# Nanobody variants against a galactosyldiacylglycerol synthase

The nanobody in this series covered a surface of galactosyldiacylglycerol synthase from Betaproteobacteria formed by two helical segments, with a loop and a short strand between them. This surface mixed acidic side chains with leucines, alanines and a few basic residues. Nothing was measured in an assay: all structures and effects on binding were computed.

Target sequence, possibly a single domain of the enzyme: MITLKDKSTNRWLGQISYAQLKFLNDELLAEHKDDQDYKIDRDALDTLKARGADLHLAAILDKAMGDKEEIAFYWIKS

Starting nanobody: EVQLVESGGGLVQPGGSLRLSCAASGFTFSIHYMSWVRQAPGKGLEWIGVITTRGRTRYNPSLKSLVTISRDNSKNTLYLQMNSLRAEDTATYYCARRENLLALSSIDALDIWGQGTTVTVSS

Here is the predicted structure of the unmutated complex.
């Protein structure tokens, strides 16, 4: 079980599977498997959806972004 | 099966303009960020810029006044407009697909490259 949290507020954003985490890592990170921080803008979120982000993951990130231009979040194992 | 093919290179006079094209095939072009990169003879790779899926661009600050990147997702084509060309702009120009969505100025995230098209600026 993987927990996503807002980096600026530490607010709980949701829980995702290891498969959903792998999707994020494959699409957002190329170099550092120890990096647990992500910073994405609206274009990146829309692209993640177009590249196969499932509805659960997309809903978590959509809610987290709201009307903002970008969000920063991190993950922890639970 | 995945290909990027650049065209439009050639000889141009100093002060001239040139538009390069990059035809994409074998993948869903409309969902990838794309970049242009150039390499002058005997020099290293120089990142030119990136364009998002919705058409937002970011440029190498040293080249920003000379270049405009655009795309036409309906034609699977990436473009590079160059203006006011100088001899130092002589290079092979490559289009490339970005693998991930971060580090937009990094060439390390470019997974598919074209063969390049050569631009020579000479009087």
């Amino acid at each position: 079980m993987i927990t996503l949290k807002d980096k600026s507020t530490n607010r709980w954003l949701g829980q995702i599977s290891y498969a959903q985490l792998k999707f994020l890592n494959d699409e957002l990170l190329a170099e550092h498997k120890d990096d647990q921080d992500y910073k994405i803008d609206r274009d990146a979120l829309d692209t993640l959806k177009a590249r196969g982000a499932d509805l659960h993951l997309a809903a978590i990130l959509d809610k987290a972004m709201g009307d903002k231009e970008e969000i920063a979040f991190y993950w922890i194992k639970s | 099966e995945v290909q990027l093919v650049e065209s439009g290179g050639g000889l141009v006079q100093p002060g001239g303009s040139l538009r390069l094209s990059c035809a994409a095939s074998g993948f869903t072009f409309s969902i990838h960020y794309m970049s242009w990169v150039r390499q002058a003879p005997g020099k290293g790779l120089e990142w030119i810029g990136v364009i998002t899926t919705r058409g937002r661009t970011r440029y190498n600050p040293s080249l920003k006044s000379l270049v405009t990147i655009s795309r036409d997702n309906s034609k699977n084509t990436l473009y590079l407009q160059m203006n006011s060309l100088r001899a130092e702009d002589t290079a092979t120009y490559y289009c490339a697909r970005r693998e991930n969505l971060l580090a937009l100025s990094s060439i390390d995230a470019l997974d598919i490259w074209g063969q390049g098209t050569t631009v020579t600026v000479s009087s």

Numbering ran sequentially along each chain and followed no antibody scheme. Each candidate carried replacements in the nanobody and was compared with the running best from which it was made. The starting design had no reliably modelled position on the target, so its contacts could not be assigned.

## Tyr33→Phe/Glu99→Asp

Tyr33→Phe/Glu99→Asp scored below the starting design. These conservative replacements removed a hydroxyl from CDR1 and shortened an acidic side chain in CDR3. Neither design was placed well enough for contacts to explain the difference.

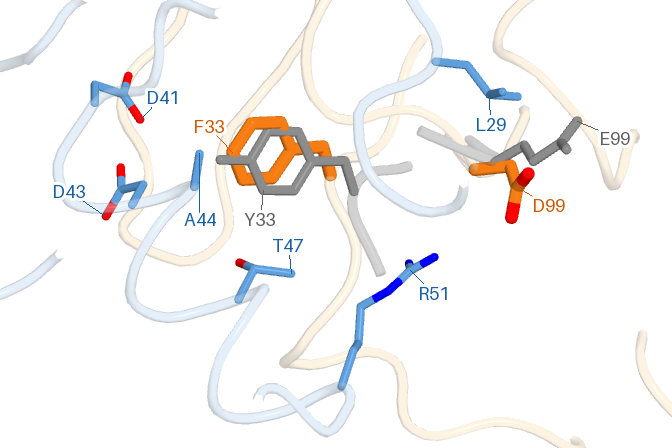
Tyr33→Phe/Glu99→Asp, with old side chains in gray, new ones in orange, and target Leu29, Asp41, Asp43, Ala44, Thr47 and Arg51 in blue. The close-ups each come from a single predicted structure, whose polar contacts are dashed; the discussion ignores those that don't recur across predictions.

## Arg56→His/Arg98→Trp/Leu101→Trp

Arg56→His/Arg98→Trp/Leu101→Trp was predicted to weaken binding. It removed an arginine each from CDR2 and CDR3 and loaded CDR3 with two bulky indole rings. The nanobody's placement remained uncertain.

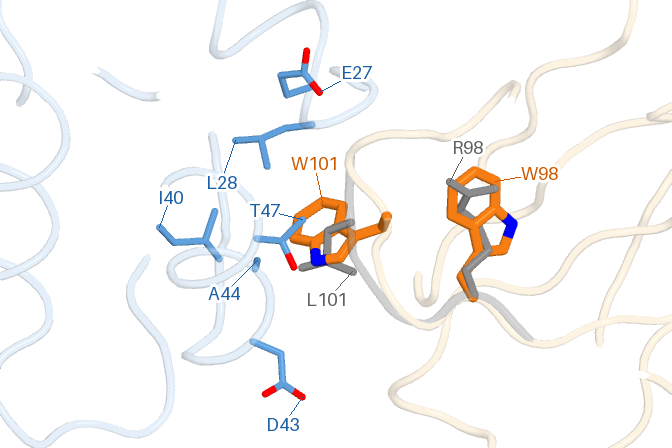
Leu101→Trp and Arg98→Trp with target Glu27, Leu28, Ile40, Asp43, Ala44 and Thr47, the old binder overlaid on the new pose.

## Ile31→Leu/Tyr33→Trp/Leu102→Met

Ile31→Leu/Tyr33→Trp/Leu102→Met underperformed the starting design in silico. Different branching and a larger ring in CDR1, together with a more flexible hydrophobic side chain in CDR3, produced no dependable interface.

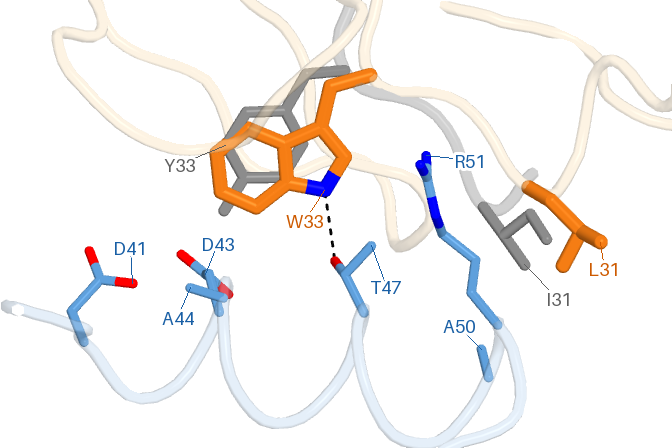
Tyr33→Trp and Ile31→Leu with target Asp41, Asp43, Ala44, Thr47, Ala50 and Arg51.

## Thr52→His

On its own, Thr52→His was predicted to impair binding. A small hydroxyl-bearing residue in CDR2 became a larger, mostly neutral imidazole. Without a trustworthy pose, the cause stayed open.

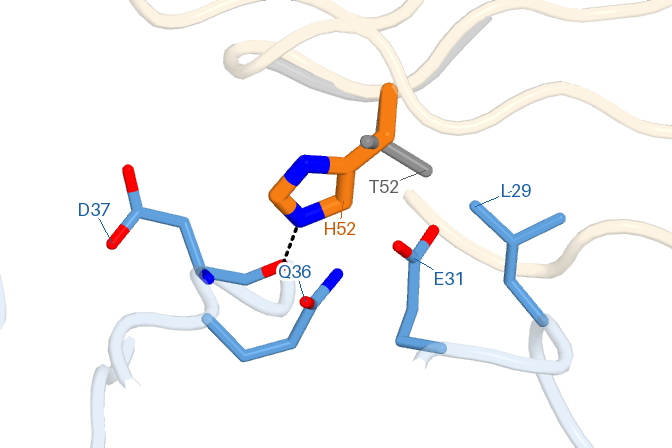
Thr52→His with target Leu29, Glu31, Gln36 and Asp37, the old binder overlaid on the new pose.

## Ile31→Tyr/Asn100→Ile

The candidate carrying Ile31→Tyr/Asn100→Ile scored below the starting design. An aromatic ring in CDR1 and a hydrocarbon in place of a CDR3 amide offered more surface to bury, but no definite binding mode emerged.

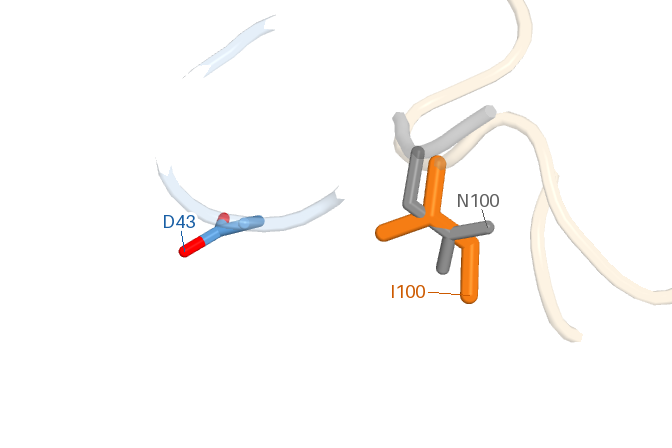
Asn100→Ile with target Asp43, the old binder overlaid on the new pose.

## Arg54→Ile/Asn100→Tyr/Leu101→His

Arg54→Ile/Asn100→Tyr/Leu101→His was predicted to destabilize the complex. CDR2 lost a positive charge, possibly a drawback against an acidic surface, while CDR3 gained two polar rings. No reliable contacts were available to separate these effects.

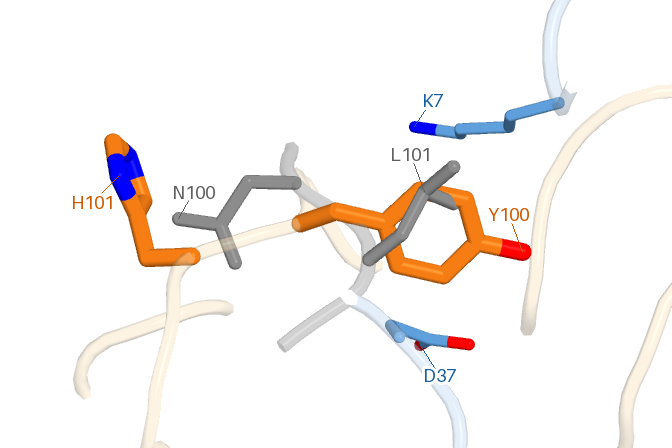
Leu101→His and Asn100→Tyr with target Lys7 and Asp37, the old binder overlaid on the new pose.

## Thr52→Asp/Asp108→Ser

With Thr52→Asp/Asp108→Ser, the nanobody underperformed in silico. The pair effectively moved a negative charge from CDR3 to CDR2, leaving the net charge unchanged and the pose unresolved.

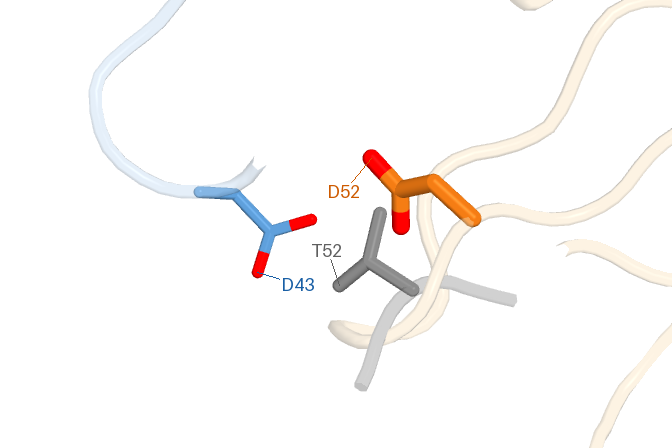
Thr52→Asp with target Asp43.

## Asn100→Val/Leu101→Trp

Asn100→Val/Leu101→Trp was predicted to weaken binding. It set a branched hydrophobic residue beside a large aromatic one in CDR3, and the complex was still too uncertain to interpret.

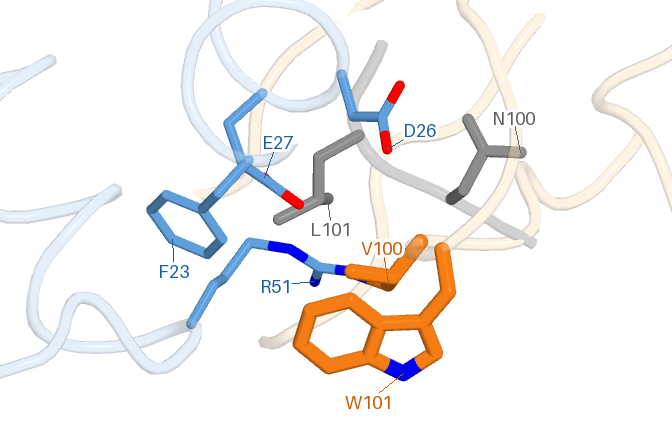
Asn100→Val/Leu101→Trp with target Phe23, Asp26, Glu27 and Arg51, the old binder overlaid on the new pose.

## Thr52→Arg/Asn100→Val/Leu101→Thr

Thr52→Arg/Asn100→Val/Leu101→Thr scored below the starting design, which remained the running best. CDR2 gained a positive charge, while CDR3 exchanged an amide for valine and a leucine for a smaller polar residue. No clear interface formed.

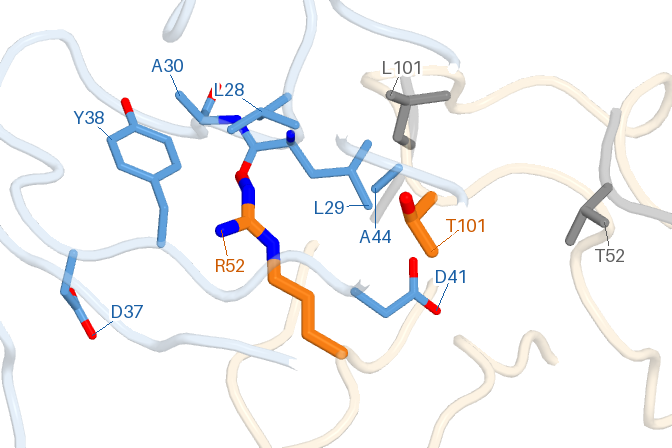
Leu101→Thr and Thr52→Arg with target Leu28, Leu29, Ala30, Asp37, Tyr38, Asp41 and Ala44.

## Thr52→Lys/Glu99→Lys/Ile107→Leu

Thr52→Lys/Glu99→Lys/Ile107→Leu was predicted to strengthen binding and became the running best. The nanobody now adopted a well-defined pose. Its Lys52 formed a salt bridge with target Asp41 and lay against Asp43, while its Lys99 made a backbone hydrogen bond with target Arg51. Binder Leu107 had no consistent partner.

The shift toward positive charge plausibly suited the acidic surface, although no replacement was isolated. Arginine at position 52 had offered the same charge, but in a candidate that kept Glu99 and lost Leu101, so shape or context probably mattered too.

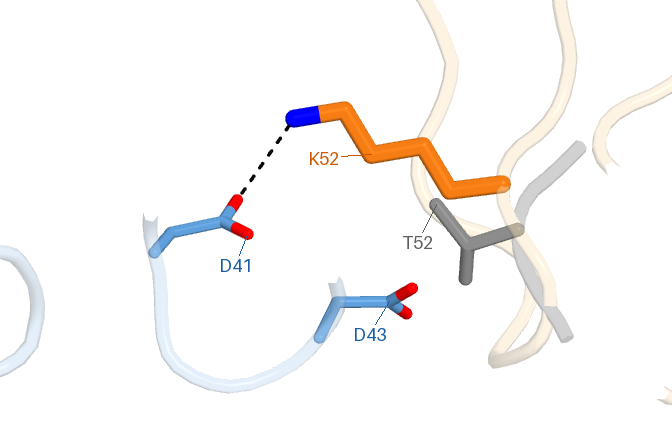
Thr52→Lys with target Asp41 and Asp43.

## Tyr33→Ser

Tyr33→Ser scored far below the new running best. The tyrosine had only grazed target Asp41, Asp43, Ala44 and Thr47, yet with serine the nanobody could no longer be placed reliably. The ring may have filled space at the interface or supported the neighboring loops, since its light contacts alone did not explain so large a loss.

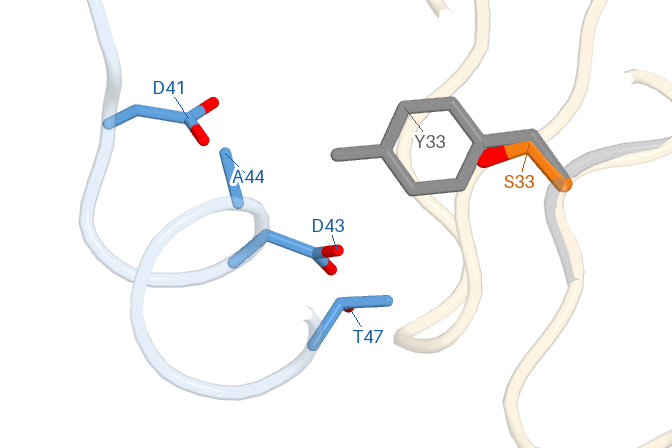
Tyr33→Ser with target Asp41, Asp43, Ala44 and Thr47, the variant overlaid on the earlier pose.

## His32→Asp/Tyr33→Lys

His32→Asp/Tyr33→Lys was predicted to impair binding severely. Binder His32 had lightly touched target Arg51, and Tyr33 had skimmed the patch around target Asp43. Although both new charges looked complementary to those neighbors, the pose became uncertain. Loss of the tyrosine ring may have been enough, as the serine candidate suggested.

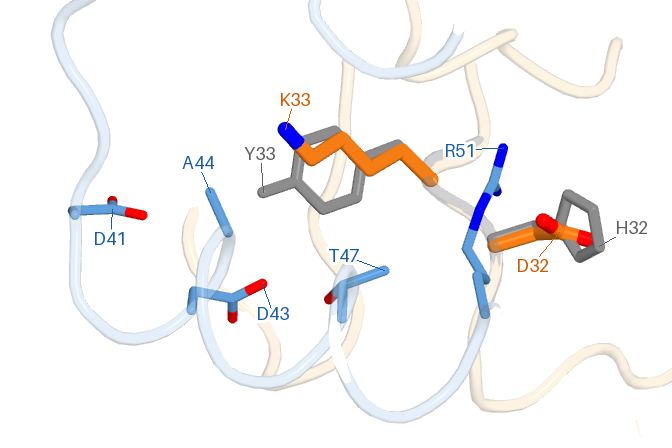
His32→Asp/Tyr33→Lys with target Asp41, Asp43, Ala44, Thr47 and Arg51, the variant overlaid on the earlier pose.

## Lys99→Asp/Leu101→His/Leu102→Trp

Lys99→Asp/Leu101→His/Leu102→Trp was predicted to destabilize the complex greatly. In the running best, Leu101 nestled among target Leu28, Ala44, Thr47 and Leu48 and shared a main-chain hydrogen bond with Glu27. Binder Leu102 also rested on Leu28, and Lys99 bonded to target Arg51. The candidate had no dependable pose, and charge reversal, polarity in a largely hydrophobic site or added bulk could each have contributed.

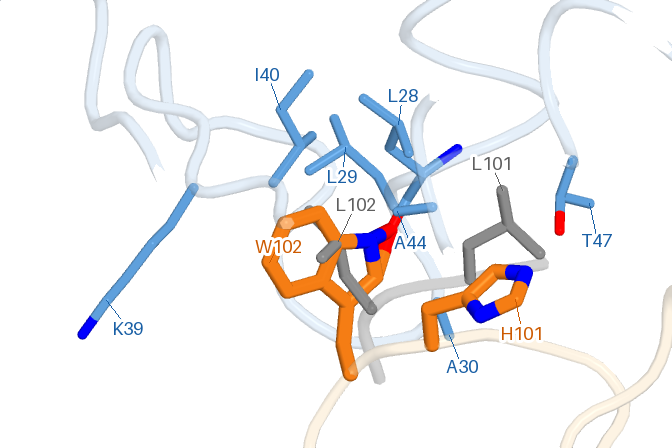
Leu101→His and Leu102→Trp with target Leu28, Leu29, Ala30, Lys39, Ile40, Ala44 and Thr47.

## Leu101→Trp

Leu101→Trp alone underperformed the running best by a wide margin in silico. The leucine's fit against target Leu28, Ala44, Thr47 and Leu48 gave way to an ill-defined complex. Because tryptophan is also hydrophobic, the result pointed to a limit on size or shape in this site between the helices.

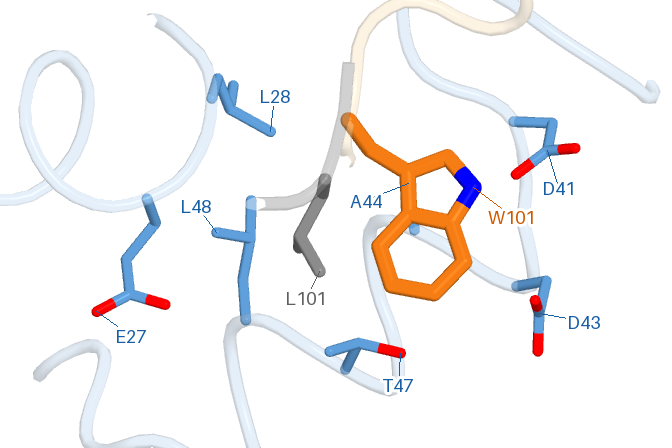
Leu101→Trp with target Glu27, Leu28, Asp41, Asp43, Ala44, Thr47 and Leu48.

## Asn100→Gly/Ala103→Ser

Asn100→Gly/Ala103→Ser scored about level with the running best and was not kept. Binder Asn100 had leaned on target Leu29, whereas glycine only brushed Glu27, Leu28 and Leu29. At position 103, faint contacts with target Leu29 and Ala30 became equally faint ones with Leu28, Leu29 and Glu31. The asparagine side chain therefore appeared dispensable.

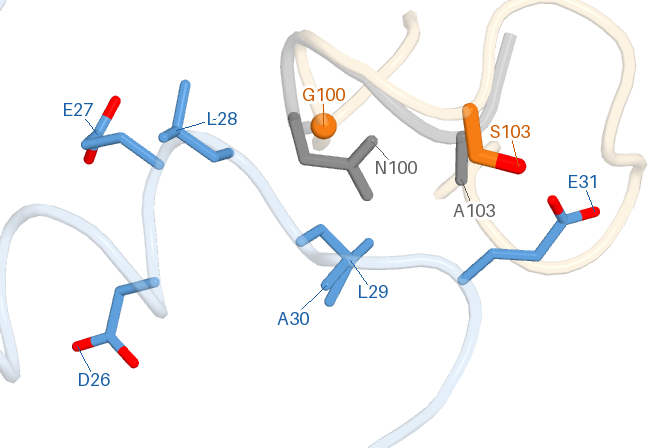
Asn100→Gly/Ala103→Ser with target residues Asp26 through Glu31.

## Asn100→Tyr/Leu104→Ile

Asn100→Tyr/Leu104→Ile left predicted binding essentially unchanged, and the running best stood. Tyrosine extended the packing at position 100 from target Leu29 alone to Asp26, Leu28, Leu29 and Ala30. Neither side chain at position 104 engaged the target consistently. Covering more of this target loop brought no evident net benefit.

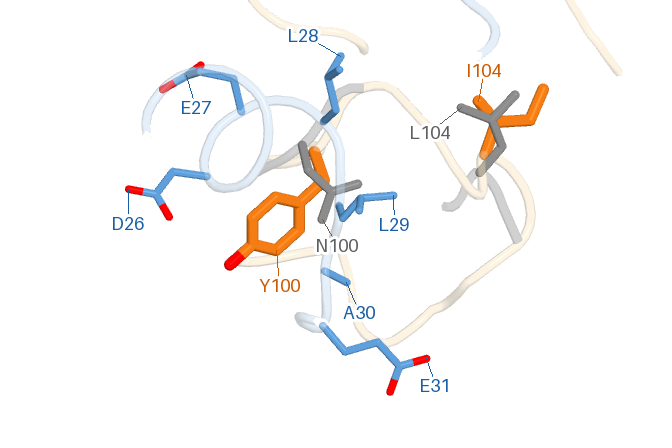
Asn100→Tyr/Leu104→Ile with target residues Asp26 through Glu31.

## Ala103→Asn/Ala109→Gly

Ala103→Asn/Ala109→Gly was predicted to improve binding greatly, and both replacements were carried forward. Their own contacts were slight. Position 103 traded glancing contact with target Leu29 and Ala30 for a similar touch on Lys33, and Gly109 just reached target Ala30, whereas the alanine had lacked a steady partner.

Elsewhere, binder Leu101 gained a main-chain hydrogen bond with target Leu28, while binder Ile31 lost its packing against target Ala50. Asparagine and glycine both tolerate backbone angles that alanine disfavors, so the pair may have let CDR3 settle into a better fit. Their separate contributions were unknown.

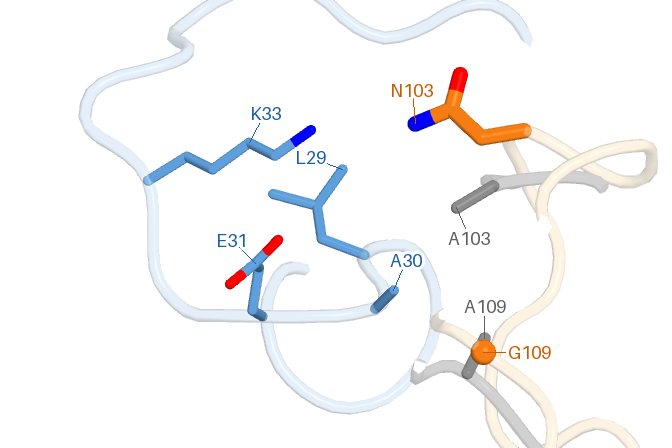
Ala103→Asn/Ala109→Gly with target Leu29, Ala30, Glu31 and Lys33.

## His32→Tyr

His32→Tyr outperformed the running best in silico and was retained. Where histidine had made only marginal contact with target Arg51, tyrosine packed against it, and binder Ile31 regained its contact with target Ala50. A larger, electron-rich ring is a good partner for arginine, which could account for the gain.

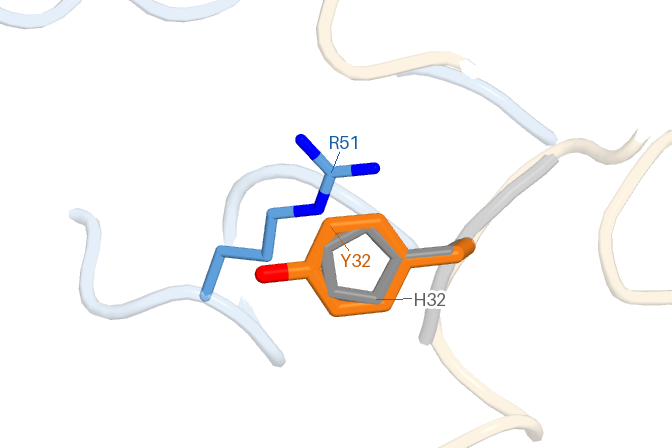
His32→Tyr with target Arg51.

## Arg98→Tyr/Lys99→Asp/Asn100→Phe

Arg98→Tyr/Lys99→Asp/Asn100→Phe scored far below the running best. Beforehand, binder Arg98 had grazed target Arg51, Lys99 had made a backbone hydrogen bond with that arginine, and Asn100 had rested on target Leu29 and Ala30. Afterward, no reliable pose remained. Since position 100 had tolerated tyrosine, the loss of two positive charges and the addition of an acid seemed the likelier cause, though this was not isolated.

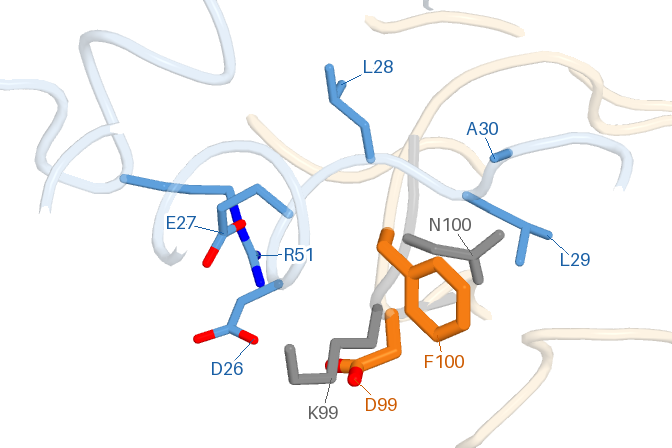
Asn100→Phe and Lys99→Asp with target Asp26, Glu27, Leu28, Leu29, Ala30 and Arg51.

## The overall best and what the predictions favored

The overall best design carried His32→Tyr/Thr52→Lys/Glu99→Lys/Ala103→Asn/Ile107→Leu/Ala109→Gly. It scored far above the starting design, and its interface was predicted with confidence.

Final nanobody: EVQLVESGGGLVQPGGSLRLSCAASGFTFSIYYMSWVRQAPGKGLEWIGVIKTRGRTRYNPSLKSLVTISRDNSKNTLYLQMNSLRAEDTATYYCARRKNLLNLSSLDGLDIWGQGTTVTVSS

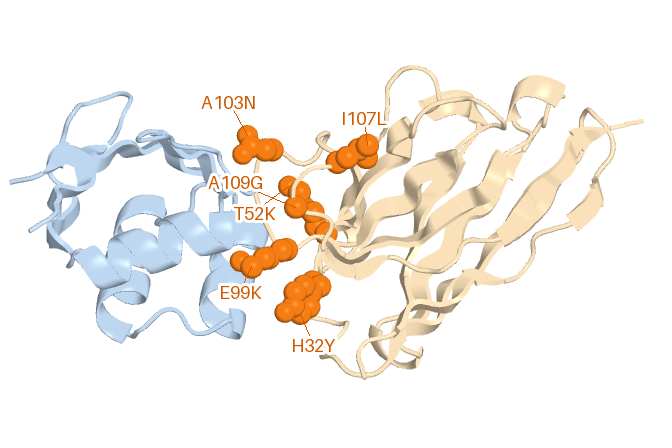
The whole final complex, with the target in pale blue, the binder in pale orange and side chains that differ from the start as orange spheres.

The predictions favored a leucine-sized hydrophobic anchor in CDR3. Binder Leu101 sat among target Leu28, Ala44, Thr47 and Leu48, with main-chain hydrogen bonds to Glu27 and Leu28. Binder Leu102 added another such bond to target Leu28 and packed against Leu28 and Tyr38. Asn103 and Gly109 were favored as a pair, perhaps for loop shape, while position 100 accepted both glycine and tyrosine.

Opposite the target's aspartates, the favored side chains were basic or able to donate hydrogen bonds. Binder Lys52 and Arg54 formed salt bridges with target Asp41 and Asp46, respectively. Binder Tyr33 and Thr53 hydrogen-bonded to target Asp43, and Thr53 also to Thr47. Around target Arg51, the predictions favored packing by binder Ile31 and an aromatic Tyr32, supported by backbone hydrogen bonds involving Ile31 and Lys99.

The clearest changes to avoid were shrinking Tyr33 to serine and enlarging Leu101 to tryptophan, each predicted to weaken binding sharply on its own. On the less direct evidence of combined replacements, the predictions also disfavored polar residues at binder position 101 and acidic residues at positions 52 and 99.